# Designing an antibody Fv against an LSM domain protein

The target is an LSM domain protein from Eubacteriales: MVNIWDFANSSIVKLRTIEGNEYKGKVVCVDDAEEDEEVTEDSITIDVKGKYIGFNQSEIEIIEEVK

The starting Fv, numbered sequentially along each chain: VH: QVQLPESGPRLVKPSETLSLTCSVSGESVSSKNIFWTWIRQHPGKGLEWIGNIFNGGVTSYSPSLKTRLTISIDTSKNQFYLRLNSATAADTAVYYCAREKGFYVGRGVIIFQMDVWGQGTTVTVSS VL: DIVMTQSPLSLPVTPGEPASISCRSSQSLVDFEDNNDLDWYLQKPGQSPQLLIYLASTRYSGVPDRFSGSGSGTYFTLKISRVEAEDVGVYYCMQTLQVRLTFGQGTKVEIK

Computed backbone of the complex, before any changes:
């Protein structure tokens, strides 16, 4: 079970969702859930070729820092 | 209802710093998945993106302005700011602040919309 | 930077008639989820811009259904089925594929 907070200070990550989709990008931020928002889980945002893509903690199967 | 009034000096002298404040009401400036964004519009011209600050700390700046530009947040006052150093006449414009709010449209994808804009404030850079 | 090019730049219309505005991008605006990351804004005289259409074709909340967007890839169209007096102003397309946003030059719609 991955903890996205371990990657808050990473530069580039590779990420696979539980649906099998893979992404590679620069970590923008990691955020905690907000009760009065549609985002109800902790989430990580990555920059993939100039576009921000957000992933809830539960959507992530594998995440690893790219070195 | 979210409102974003801009404020600051209307006249700035060349070489001085252009400083603007966006006061946020109806929402916390700390809310997640929001870009707090500055846009400007030169006289008789179209809209130009200047930069933003995401989730209270991550800034992105227009390449043409980034050496002079700072965008920051003050959570205690619920405001965000534009500072543009070394102003020139080319910086004369109407300046808007805007909320660029993220919405999930599918798993893993957030789209961002500038759904709330301030009323705009005119800044003239002139001696 | 992604360059956005609008046509026409000036569009005089008679109330009740249709209007059509095109927007081209210098590269495809299709994202990883096959969305077209293109928005349309209206700036009425003396006002700040307001969002009309997002994802190329989805109307923002409260926008009348006489406004419709279409297109994909690099070519997009905003249509107003019957122009009303309140629809005058400058229309902008904007790409949202990248954090570094870029706008078209604007299309001024006027009643004639």
């Amino acid at each position: 079970m991955v903890n996205i907070w371990d990657f808050a200070n990473s530069s580039i990550v590779k990420l696979r969702t539980i649906e099998g989709n893979e992404y590679k990008g620069k970590v923008v931020c990691v955020d905690d859930a907000e009760e009065d928002e549609e985002v109800t889980e902790d989430s990580i945002t990555i920059d993939v070729k100039g576009k921000y893509i957000g992933f809830n903690q539960s959507e992530i199967e594998i995440i690893e820092e790219v070195k | 209802q979210v409102q974003l009034p801009e404020s600051g000096p209307r006249l700035v002298k060349p070489s001085e710093t252009l400083s603007l404040t966006c006061s946020v009401s109806g929402e916390s400036v700390s809310s997640k998945n929001i870009f707090w964004t500055w846009i400007r519009q030169h006289p008789g011209k179209g809209l130009e993106w200047i930069g933003n600050i995401f989730n209270g700390g991550v800034t992105s700046y227009s390449p043409s302005l980034k050496t002079r530009l700072t965008i920051s947040i003050d959570t205690s006052k619920n405001q965000f700011y534009l500072r543009l150093n070394s102003a020139t006449a080319a910086d004369t414009a109407v300046y808007y602040c805007a909320r660029e709010k993220g919405f999930y449209v599918g798993r893993g994808v957030i789209i961002f919309q500038m759904d709330v804009w301030g009323q705009g404030t005119t800044v003239t850079v002139s001696s | 930077d992604i360059v956005m090019t609008q046509s026409p730049l000036s569009l005089p219309v008679t109330p009740g008639e249709p209007a059509s505005i095109s927007c081209r991008s210098s590269q495809s605006l299709v994202d990883f989820e096959d969305n077209n990351d293109l928005d349309w804004y209206l700036q009425k005289p003396g006002q700040s811009p307001q969002l009309l259409i997002y994802l190329a074709s989805t109307r923002y909340s409260g926008v009348p259904d006489r406004f419709s967007g279409s297109g994909s890839g690099t070519y997009f169209t905003l249509k107003i089925s019957r122009v009303e007096a309140e629809d005058v102003g400058v229309y902008y397309c904007m790409q949202t594929l990248q954090v570094r946003l870029t706008f078209g030059q604007g299309t001024k719609v006027e009643i004639k």

All structures and binding outcomes here are computed predictions, not experimental measurements.

## Step 1

With arginine, phenylalanine and glycine in place of heavy-chain Lys32, Asn33 and Arg107, respectively, the variant is predicted to bind more tightly than the starting design. Arg32 keeps a salt bridge to target Asp31 and adds Glu35. Phe33 packs against target Val39, Ser43 and Gly54, where asparagine only grazed Val39. Gly107 trades a salt bridge to target Glu19 for a backbone hydrogen bond. Their contributions cannot be separated, and all three carry forward as the running best.

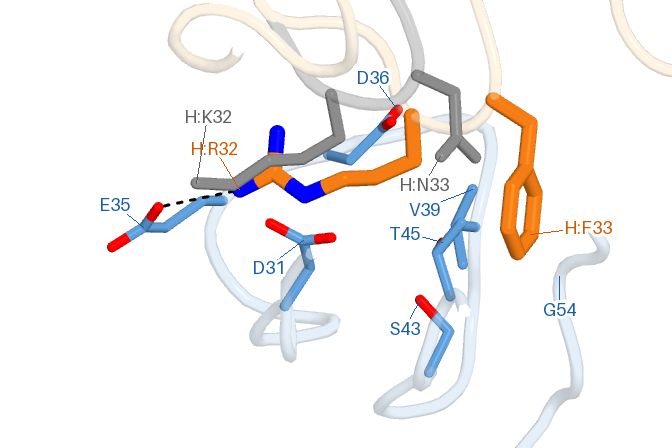
Heavy-chain Arg32 and Phe33 (orange) replace the old side chains (gray) near target Asp31, Glu35 and Val39 (blue). Only one of the repeated predictions is pictured each time, with dashes for its possible hydrogen bonds; the description keeps to bonds found in a majority of the models.

## Step 2

Tyrosines in place of heavy-chain Phe33 and Phe54, with leucine in place of Ile110, give a looser predicted binder than the running best. Both tyrosines form hydrogen bonds and Leu110 adds target Val39, but the pose shifts and position 54 leaves target Thr45 and Tyr52. The polar gains may not repay that lost packing. The variant is dropped.

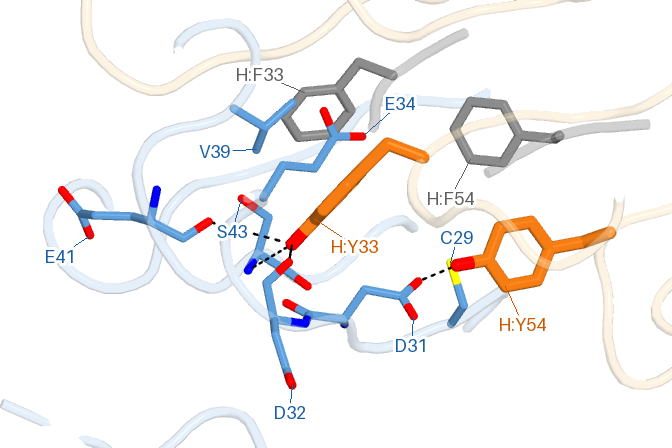
Heavy-chain Tyr33 and Tyr54 with target Cys29, Asp31 and Ser43.

## Step 3

With aspartate in place of heavy-chain Phe54, predicted binding appears greatly diminished, and the mutation is discarded. The CDR-H2 phenylalanine rests on target Cys29, Thr45 and Tyr52, whereas the variant cannot be placed reliably. A small, charged side chain probably suits neither this largely nonpolar patch nor its acidic surroundings.

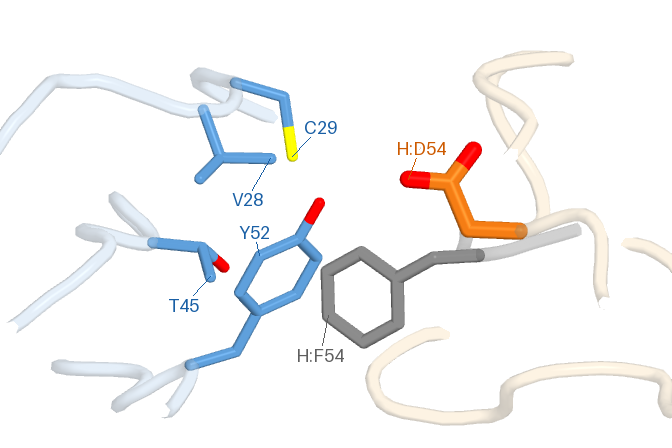
Heavy-chain Asp54, overlaid on the earlier pose, with target Cys29, Thr45 and Tyr52.

## Step 4

Glutamine in place of light-chain Thr96 leaves predicted affinity essentially unaltered. Either CDR-L3 residue merely brushes target Lys51, suggesting little role in binding. Threonine stays.

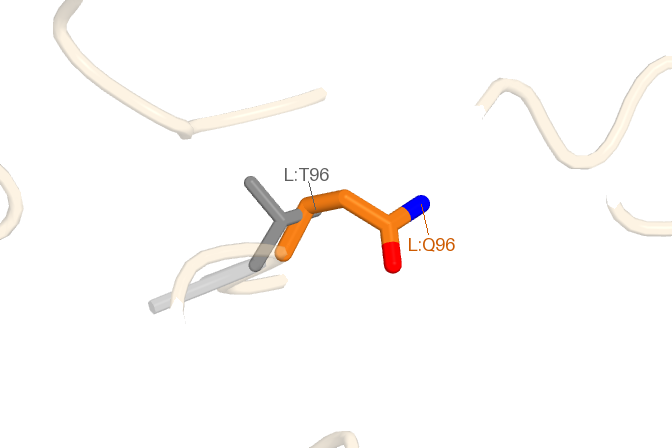
Light-chain Gln96, with no target residue close enough to show.

## Step 5

Arginine in place of heavy-chain Gly108, with lysine in place of Phe112, makes the binder inferior to the running best in the prediction. Arg108 gains a salt bridge to target Glu19 and packs on Ile53 and Phe55. However, Lys112 gives up the contact with target Tyr52, and heavy-chain Phe33 loses some packing. These losses may outweigh the gains; neither mutation is kept.

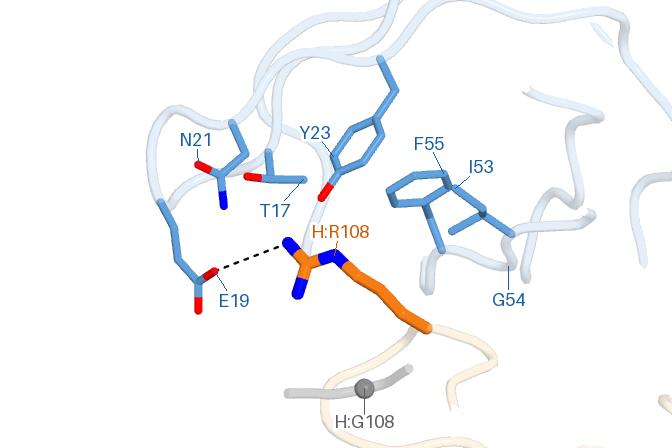
Heavy-chain Arg108, with the old binder overlaid on the new pose, near target Glu19, Ile53 and Phe55.

## Step 6

With arginines in place of heavy-chain Ser31 and Gly57, the variant is predicted to bind more tightly. Neither original residue engages the target much. Arg31, in CDR-H1, now pairs with target Glu37, while Arg57, in CDR-H2, pairs with target Asp31 and hydrogen-bonds to the Val30 backbone. Long, positive side chains plausibly complement this acidic stretch. Both join the running best.

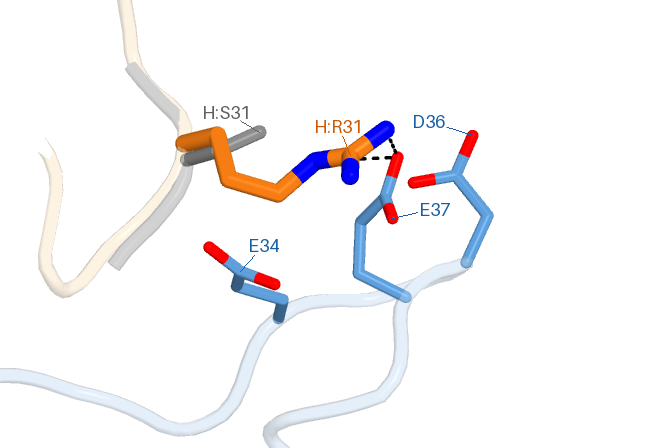
Heavy-chain Arg31 beside target Glu34, Asp36 and Glu37.

## Step 7

Isoleucine in place of heavy-chain Gly108 yields a tighter predicted binder and is carried forward. Glycine only skims the target, whereas isoleucine packs against its Ile53, Phe55 and Glu59. This lone CDR-H3 mutation probably helps by covering exposed hydrophobic surface.

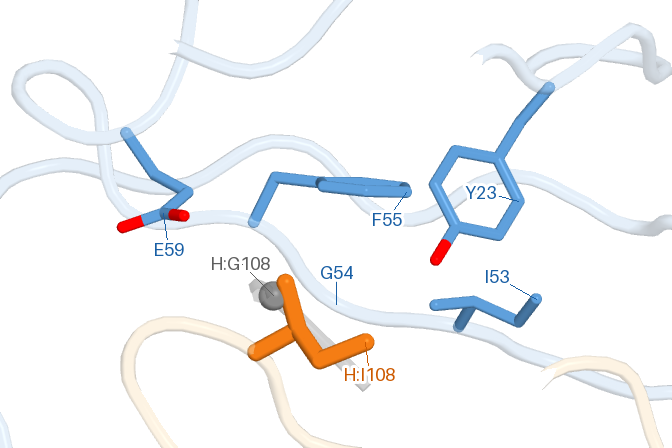
Heavy-chain Ile108 with target Ile53, Phe55 and Glu59.

## Step 8

With methionine, phenylalanine and glutamine in place of heavy-chain Arg57, Ile108 and Val109, respectively, modelled binding appears sharply diminished. Met57 loses the arginine's polar bonds, Phe108 leaves target Ile53 and Phe55 for Thr17, Ile18 and Glu19, and Gln109 loses the backbone hydrogen bond to target Gly54. Any of these could be responsible, and none is retained.

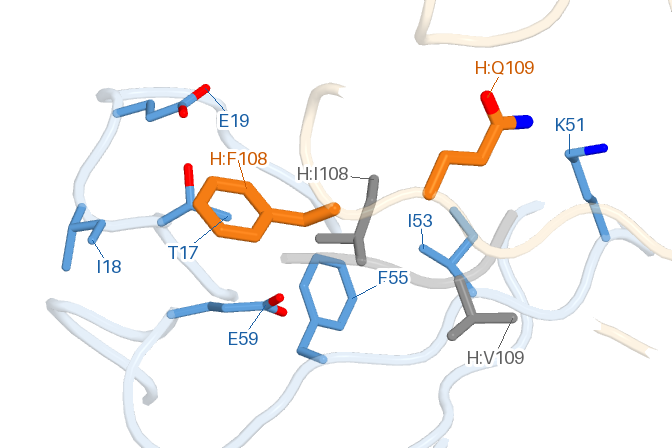
Heavy-chain Phe108 and Gln109 with target Ile18, Glu19, Lys51 and Ile53.

## Step 9

Methionine in place of heavy-chain Arg32, with valine in place of Phe35, decreases predicted affinity. Methionine still packs against the acidic loop but cannot keep the salt bridge to target Asp32. Valine, perhaps too short, loses target Tyr52. The running best stands.

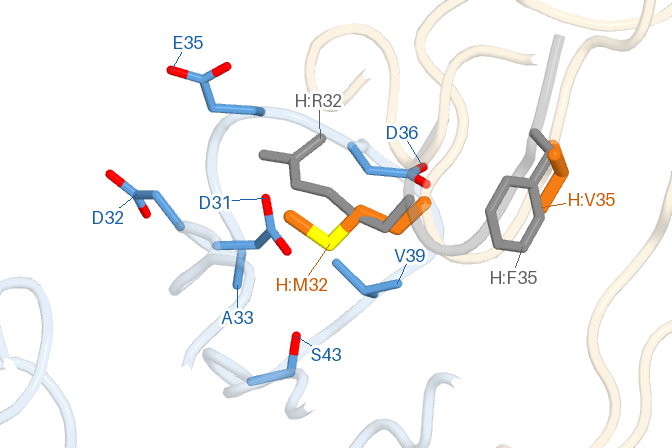
Heavy-chain Met32 and Val35 with target Asp31, Asp32, Asp36 and Val39.

## Step 10

Glutamine in place of heavy-chain Gly107, with serine and methionine in place of light-chain Asp37 and Gln98, leaves the binder on par with the running best in the prediction. Gln107 adds hydrogen bonds to target Asn56, while the light chain loses its salt bridge to target Lys51 and hydrogen bond to the Lys49 backbone. Gains and losses may cancel, and nothing carries forward.

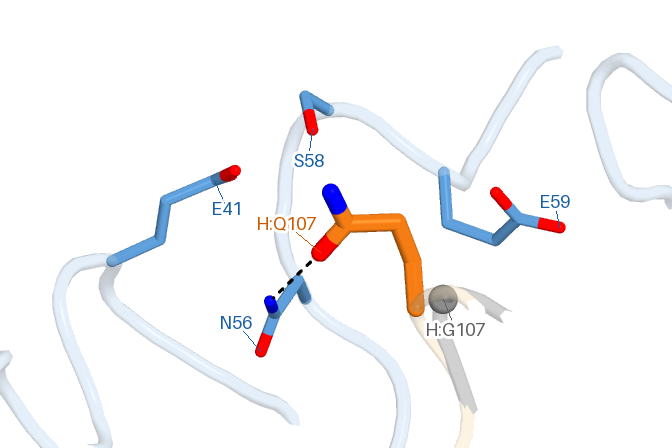
Heavy-chain Gln107 near target Asn56 and Glu59.

## Step 11

With arginine in place of heavy-chain Gly107 and methionine in place of Ile110, the variant is predicted to bind far more weakly and is dropped. Arg107 forms salt bridges to target Glu19 and Glu59. However, Met110 loses the backbone hydrogen bond to target Lys51 and the packing on Ile53, and heavy-chain Arg31 separates from target Glu34 and Glu38. New salt bridges apparently do not offset disruption elsewhere.

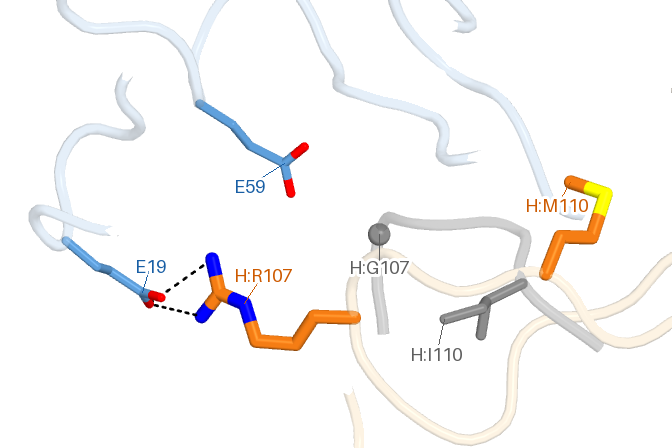
Heavy-chain Arg107 and Met110, with the old binder overlaid on the new pose, alongside target Glu19 and Glu59.

## Step 12

Leucine and phenylalanine in place of heavy-chain Phe35 and Ile110, with isoleucine in place of light-chain Asp31, give about as tight a predicted binder as the running best. Leu35 still meets target Tyr52, and Ile31 still meets target Lys51. Phe110 preserves the backbone bond to target Lys51 and packing on Ile53. This continuity may explain the tie; the mutations are not kept.

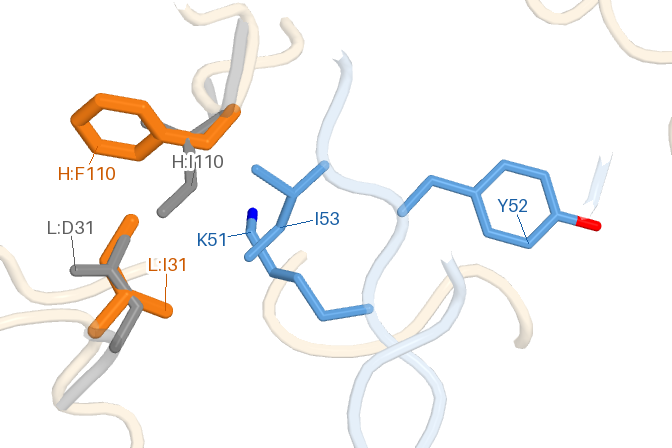
Heavy-chain Phe110 and light-chain Ile31 with target Lys51, Tyr52 and Ile53.

## Step 13

With only leucine in place of heavy-chain Phe35, predicted binding appears unaffected. Both side chains pack on target Tyr52, so an aromatic ring seems unnecessary here. Phenylalanine stays.

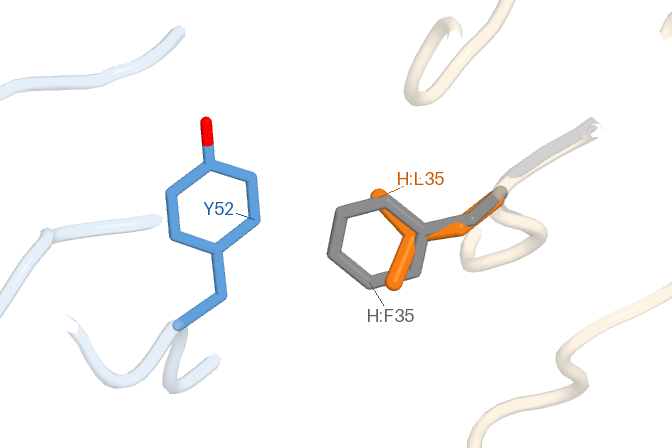
Heavy-chain Leu35 beside target Tyr52.

## Step 14

Lysine in place of light-chain Thr58 does not appreciably alter predicted affinity. Neither CDR-L2 residue makes lasting contact with the target, so the added charge presumably finds no partner. Threonine is retained.

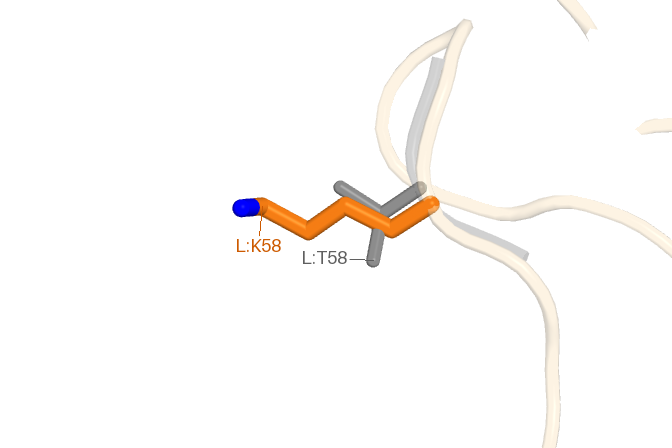
Light-chain Lys58, with no target residue near enough to draw.

## Step 15

Isoleucine and tyrosine in place of heavy-chain Phe35 and Val58, with serine in place of light-chain Asp31, make the binder inferior in the prediction. All three keep their packing partners, and Tyr58 adds a hydrogen bond to the target Val28 backbone. Nearby, heavy-chain Arg57 loses its bond to target Val30 and Asn55 its packing on target Asp31. CDR-H2 may be disturbed, but the contacts offer no clear cause. The variant is dropped.

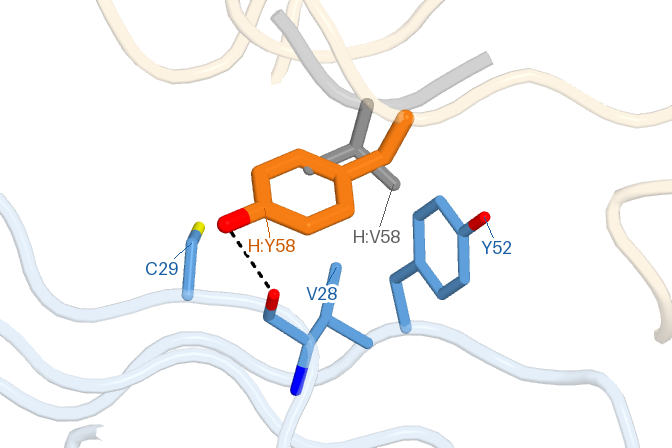
Heavy-chain Tyr58 with target Val28, Cys29 and Tyr52.

## What the predictions favor

The best design combines steps 1, 6 and 7. It has a confidently modelled interface and is predicted to bind far better than the start: VH: QVQLPESGPRLVKPSETLSLTCSVSGESVSRRFIFWTWIRQHPGKGLEWIGNIFNGRVTSYSPSLKTRLTISIDTSKNQFYLRLNSATAADTAVYYCAREKGFYVGGIVIIFQMDVWGQGTTVTVSS VL: DIVMTQSPLSLPVTPGEPASISCRSSQSLVDFEDNNDLDWYLQKPGQSPQLLIYLASTRYSGVPDRFSGSGSGTYFTLKISRVEAEDVGVYYCMQTLQVRLTFGQGTKVEIK

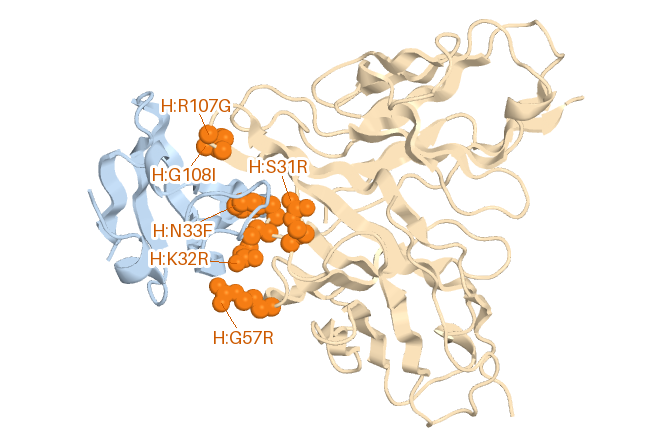
The final complex, with the target pale blue, the binder pale orange and mutated side chains as orange spheres.

Facing the target's acidic stretch from Asp31 to Glu38, the predictions favor arginines at heavy-chain 31, 32 and 57. Elsewhere they favor hydrophobic packing by the heavy chain: Phe33 on target Val39, Phe54 on Cys29, Thr45 and Tyr52, phenylalanine or leucine at 35 on Tyr52, and Ile108 on Ile53 and Phe55.

They also favor preserving the backbone hydrogen bonds from heavy-chain Val109 and Ile110 to target Gly54 and Lys51. The light chain completes the modelled interface, with Phe32 on target Tyr23, Val48 and Ile53, and Val99 on Gly50 and Tyr52.

The clearest thing to avoid is aspartate at heavy-chain 54. Combined mutations also caution against trading established packing for new polar bonds, while mutations with little or no target contact bring no predicted gain.